Mutating a nanobody against the antirestriction protein ArdR

The starting design is a nanobody (VHH) that meets ArdR, an antirestriction protein from Marinobacter, with all three of its CDR loops. Every structure and binding change described here is a computer prediction, not an observation.

Target sequence: MNDHTNCIRLAQAWRDDRPQLAGTGFVVVCNDQSCGWINMIRNPECWAPGCIAVGTNGDLWQAMGGNDYDGAARWERITHTTENDQ

Starting nanobody: QVQLVESGGGLVQAGGSLRLSCAASGYISGSRMMGWFRQAPGKEREGVAAMNTYTGSTLYADSVKGRFTISRDKGKNTVYLQMDSLKPEDTATYYCAAGGPGLDALEWMQWGQGTQVTVSS

Numbering is sequential along each chain and follows no antibody scheme. In CDR1, G30 and R32 form backbone hydrogen bonds with target A48 and C46. CDR2 reaches target E45 and Y69, while CDR3 lies along the target strand from S34 to I38.

Problem: Trial 1 makes G100D in CDR3, where the glycine only grazes target W37. How does an aspartate fare?

Solution: It is predicted to diminish binding sharply, and no reliable complex emerges. The site may be too tight for a charged group of this size.

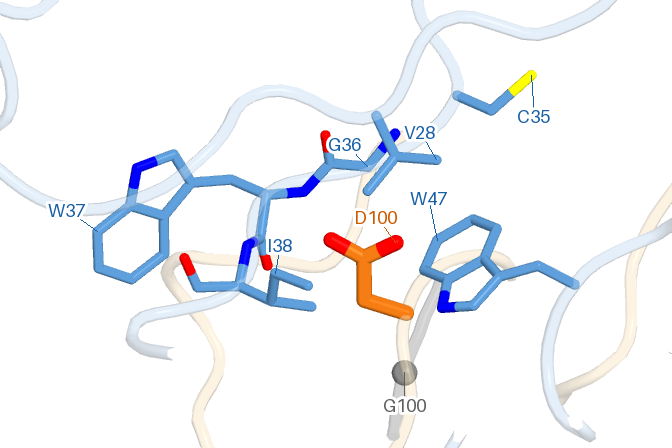
G100D, overlaid on the parent's pose near target W37, I38 and W47, with the old residue gray, the new one orange and the target blue. Here and below, any dashes link polar atoms that lie close in one sampled model; the text counts only contacts that most of the models share.

Problem: Trial 2 makes I28L in CDR1, at a residue with no lasting target contact. What follows?

Solution: The variant is a poorer predicted binder, and its placement is uncertain. Direct contacts do not explain this.

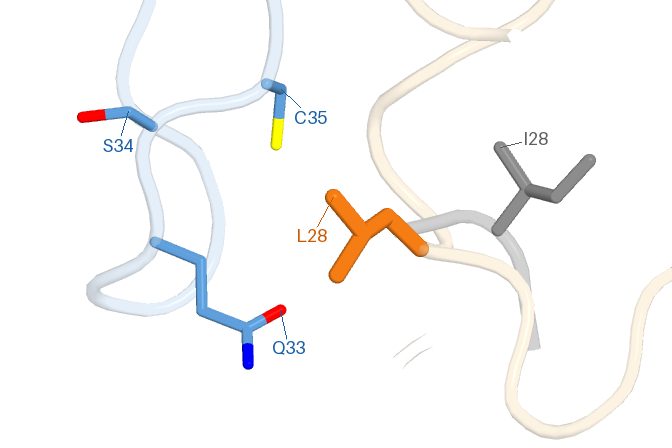
I28L beside target Q33, S34 and C35.

Problem: Trial 3 combines S29N in CDR1, Y54S in CDR2 and G100S in CDR3. In the parent, S29 hydrogen-bonds to target N31, Y54 rests on target Y69, and G100 grazes target W37. What is the net effect?

Solution: The set is predicted to boost binding and becomes the parent. N29 hydrogen-bonds to target N31, Q33 and the C30 backbone. S54 bonds to the backbones of target E45 and D70, while S100 bonds to that of target W37 and touches W47. Small polar groups seem to suit this exposed backbone, though the trial cannot apportion credit.

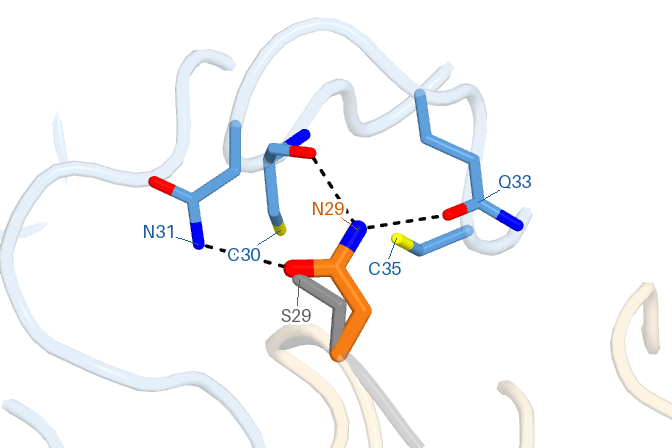
S29N among target C30, N31, Q33 and C35.

Problem: Trial 4 makes S100T, P101T and E107A in CDR3. S100 and E107 bond to the target W37 backbone, and P101 nestles against target I38, R42, N43 and C46. How does the design respond?

Solution: It is expected to be a much weaker binder, with no dependable pose. Losing the rigid proline could unsettle the loop, but any of the three may be responsible.

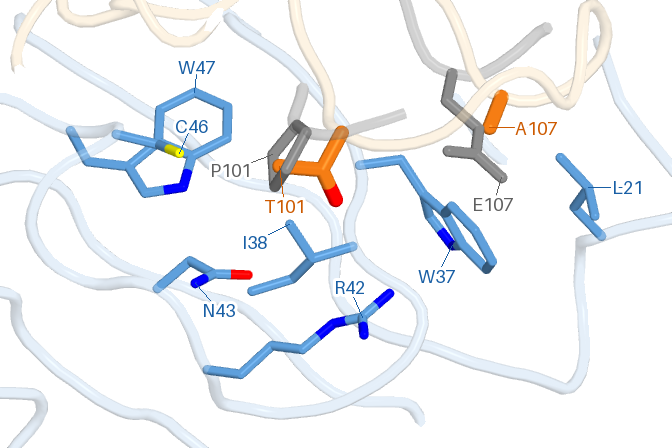
P101T and E107A near target W37, I38, R42 and C46.

Problem: Trial 5 makes R32S in CDR1. The arginine lies against target C46, W47 and Y69, bonding to the backbones of C46 and Y69. What does serine do here?

Solution: It is expected to reduce affinity greatly, leaving no trustworthy pose. Serine is probably too short to span these residues.

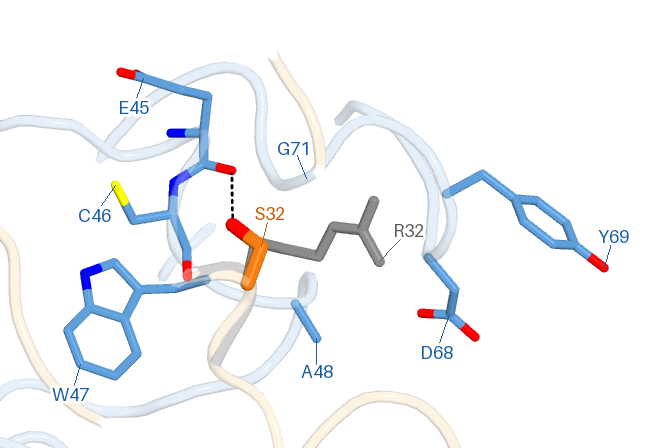
R32S near target C46, W47, D68 and Y69.

Problem: Trial 6 joins G30K and S31T in CDR1 with S54I in CDR2. G30 bonds to the target A48 backbone, S31 touches target W47, and S54 bonds to target E45 and D70. What do the three do together?

Solution: They give a far poorer predicted binder that cannot be placed reliably. Added bulk may obstruct the close approach of the backbones, although no mutation is isolated.

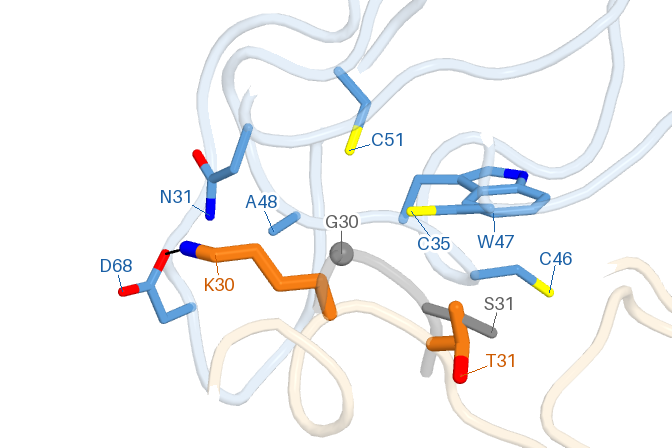
G30K and S31T near target N31, W47 and A48.

Problem: Trial 7 makes R32D, replacing the CDR1 arginine that lies along target C46, W47 and Y69. What does reversing the charge do?

Solution: It is predicted to diminish binding severely, and the pose is unresolved. Like serine, aspartate probably lacks the reach, and target D68 may also repel it.

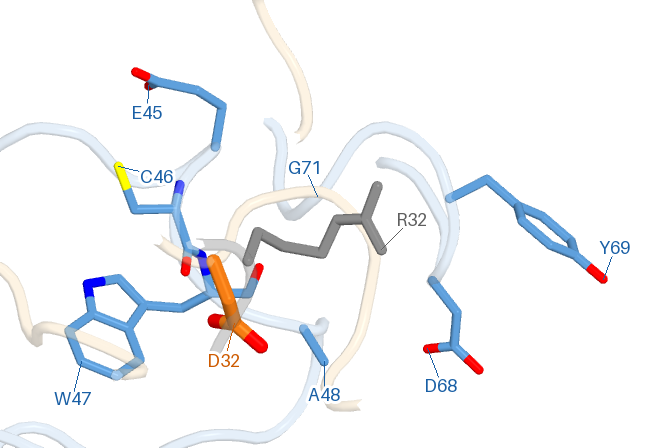
R32D, overlaid on the parent's pose near target C46, W47, D68 and Y69.

Problem: Trial 8 makes G99A in CDR3, where the glycine brushes target C35 and W47. What comes of adding a methyl group?

Solution: The variant is expected to be a far weaker binder and has no settled pose. The loop may need glycine's small size or unusual backbone angles.

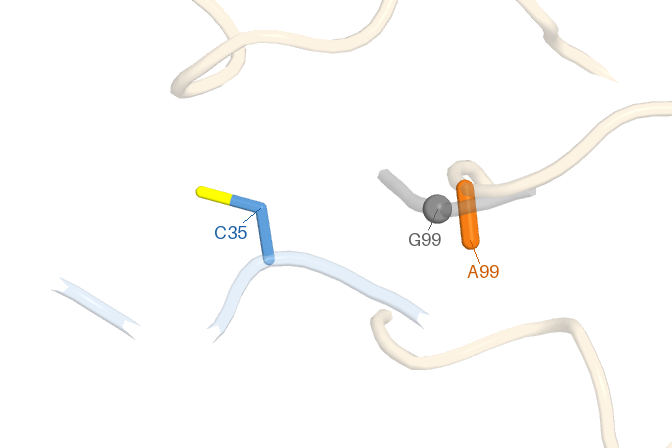
G99A beside target C35.

Problem: Trial 9 makes Q110E in CDR3, at a glutamine in slight contact with target Q33 and C35. How does the acid compare with the amide?

Solution: It is expected to reduce affinity. E110 keeps no consistent target contact, though so small a change in contacts hardly explains the result.

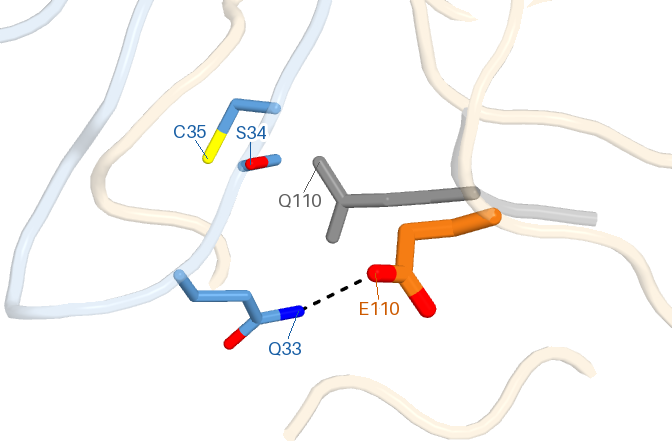
Q110E near target Q33, S34 and C35.

Problem: Trial 10 makes S54F in CDR2, where the serine bonds to the backbones of target E45 and D70. How does an aromatic ring fare?

Solution: This is a much poorer predicted binder. F54 leans on target D70, and binder R32 gains contact with target A48, but both of the serine's hydrogen bonds vanish. The hydroxyl probably matters more here than added surface.

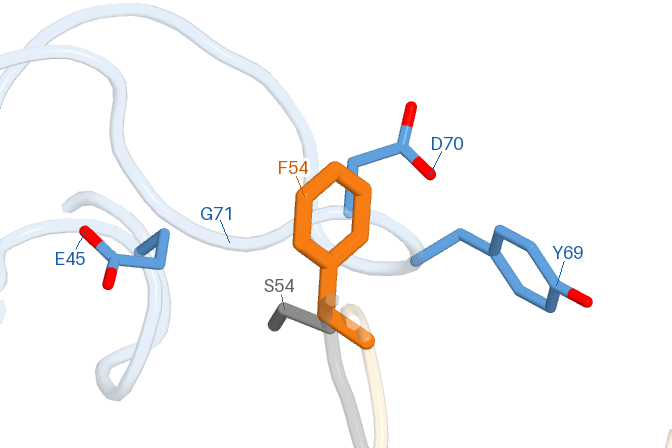
S54F near target E45, Y69 and D70.

Problem: Trial 11 makes N52K in CDR2, where the asparagine hydrogen-bonds to target E45. What does lysine change?

Solution: It is expected to enhance affinity and is carried forward. K52 forms a salt bridge with target E45 and touches C46, which binder M33 no longer contacts. Binder R32 also gains a salt bridge with target D68. Positive charge likely suits this acidic region.

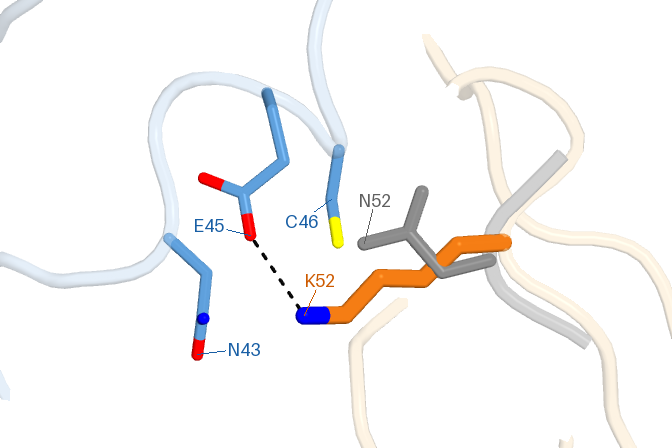
N52K near target N43, E45 and C46.

Problem: Trial 12 makes M109F in CDR3. The methionine fits against target W14 and the strand from S34 to W37. How does phenylalanine compare?

Solution: It is predicted to diminish binding. F109 keeps those contacts except S34, but binder E107 loses its backbone hydrogen bond to target W37. The rigid ring may push the loop away where flexible methionine adapts.

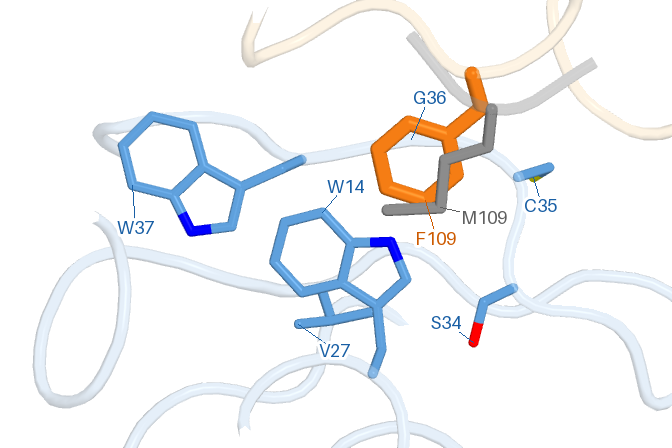
M109F near target W14 and S34 through W37.

Problem: Trial 13 makes L106W in CDR3, where the leucine only skims target W14, R18, Q20 and L21. What does a larger side chain do?

Solution: The variant is expected to be a stronger binder and becomes the parent. W106 settles against target W14, L21 and W37. Its broad ring probably covers a hydrophobic patch that leucine scarcely reaches.

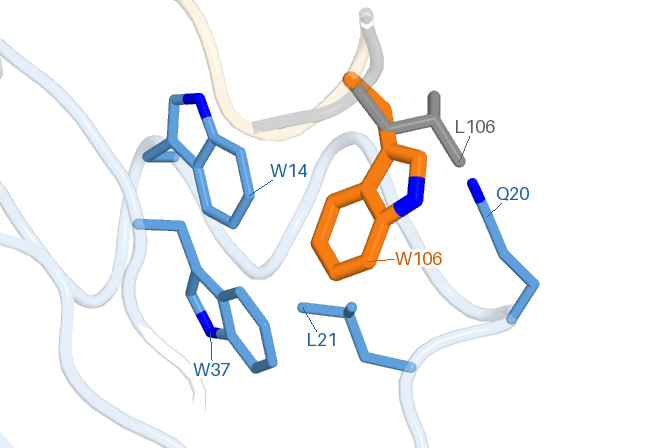
L106W among target W14, Q20, L21 and W37.

Problem: Trial 14 makes N29S, K52N and W106L, one in each CDR. N29 bonds to target C30, N31 and Q33, K52 pairs with target E45, and W106 covers target W14, L21 and W37. What happens when the starting residues return?

Solution: The result is a poorer predicted binder. S29 and L106 make only glancing contacts, N52 offers a hydrogen bond in place of the salt bridge, and binder Y27 and R32 lose their bonds to target D68. These losses plausibly add up, but the share due to N29S is unknown.

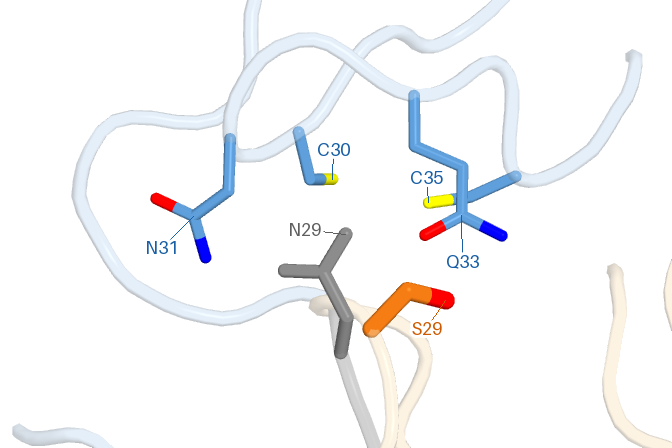
N29S among target C30, N31, Q33 and C35.

Problem: Trial 15 makes S100G in CDR3, where the serine bonds to the target W37 backbone and touches W47. How does glycine compare?

Solution: It is expected to reduce affinity. G100 merely brushes both residues, and binder S54 and P101 lose hydrogen bonds to target E45 and R42. This isolates a contribution from S100, whose hydroxyl probably anchors the loop.

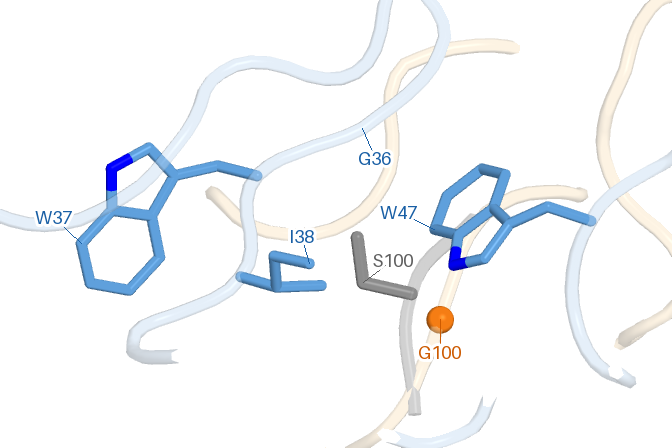
S100G near target G36, W37, I38 and W47.

Problem: Trial 16 combines T53I in CDR2 with W106L and M109F in CDR3. T53 has no regular target contact, while W106 and M109 both meet target W14 and W37. What is the outcome?

Solution: Together they are predicted to diminish binding greatly. I53 still makes no stable contact, L106 rests on target Q20, and F109 keeps the methionine's partners. Binder Y27 and R32 lose bonds to target D68, as does S54 to target E45. Both CDR3 mutations are unfavorable in light of earlier trials, so T53I cannot be singled out.

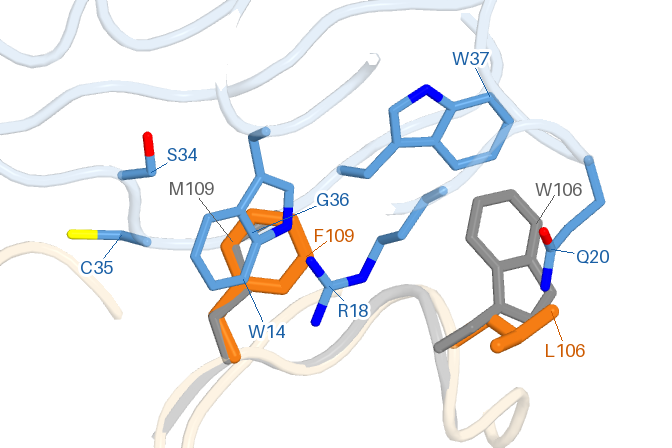
M109F and W106L near target W14, Q20 and W37.

Problem: Trial 17 makes N29R in CDR1, where the asparagine hydrogen-bonds to target C30, N31 and Q33. What does arginine do here?

Solution: The design is expected to be a weaker binder. R29 has a backbone hydrogen bond with target N31 and a salt bridge with D68, but binder Y27 and R32 lose their own bonds to D68. The new arginine seems to compete for a partner already taken.

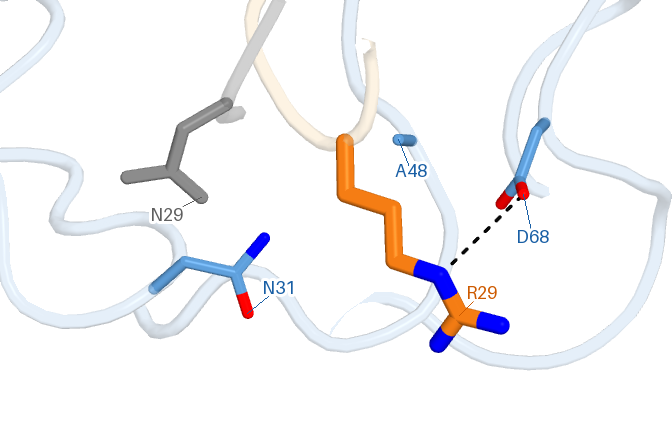
N29R near target N31, A48 and D68, with the parent overlaid on the new pose.

Problem: Trial 18 makes E107F in CDR3. The glutamate lies against target W37, and their backbones share a hydrogen bond. How does a hydrophobic replacement fare?

Solution: It is predicted to diminish binding. F107 contacts target W14, L21 and W37, but binder P101 loses its hold on target I38 and R42. Accommodating the ring may pull the rest of the loop out of place.

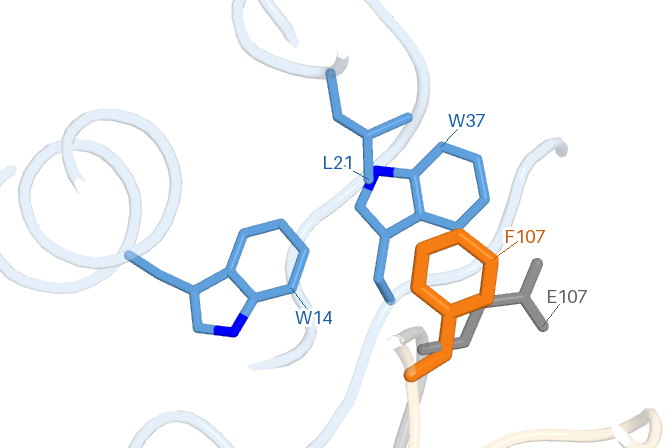
E107F near target W14, L21 and W37.

The best design overall comes from trial 13 and carries S29N, N52K, Y54S, G100S and L106W. It is expected to be a much stronger binder than the start, and its interface is modelled with confidence.

Final nanobody: QVQLVESGGGLVQAGGSLRLSCAASGYINGSRMMGWFRQAPGKEREGVAAMKTSTGSTLYADSVKGRFTISRDKGKNTVYLQMDSLKPEDTATYYCAAGSPGLDAWEWMQWGQGTQVTVSS

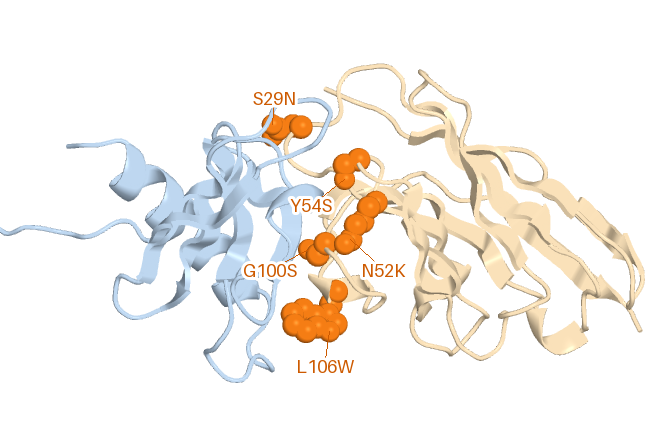
The final complex, with ArdR pale blue, the nanobody pale orange and the side chains that differ from the start as orange spheres.

Against ArdR, the predictions favor three kinds of side chain. Compact polar residues at binder positions 29, 54 and 100 hydrogen-bond to the target backbone. Long, positive ones at 32 and 52 pair with target D68 and E45. A broad tryptophan at 106 and a flexible methionine at 109 cover the hydrophobic surface around target W14 and W37. Binder P101 and the backbone bonds of G30, R32 and E107 complete the core of the interface.

The predictions also favor keeping binder I28, G99 and Q110, despite their sparse contacts. They argue against shortening R32, placing an acid at 100, adding a rival for target D68 at 29, or putting phenylalanine at 54, 107 or 109, where a ring appears to cost existing hydrogen bonds.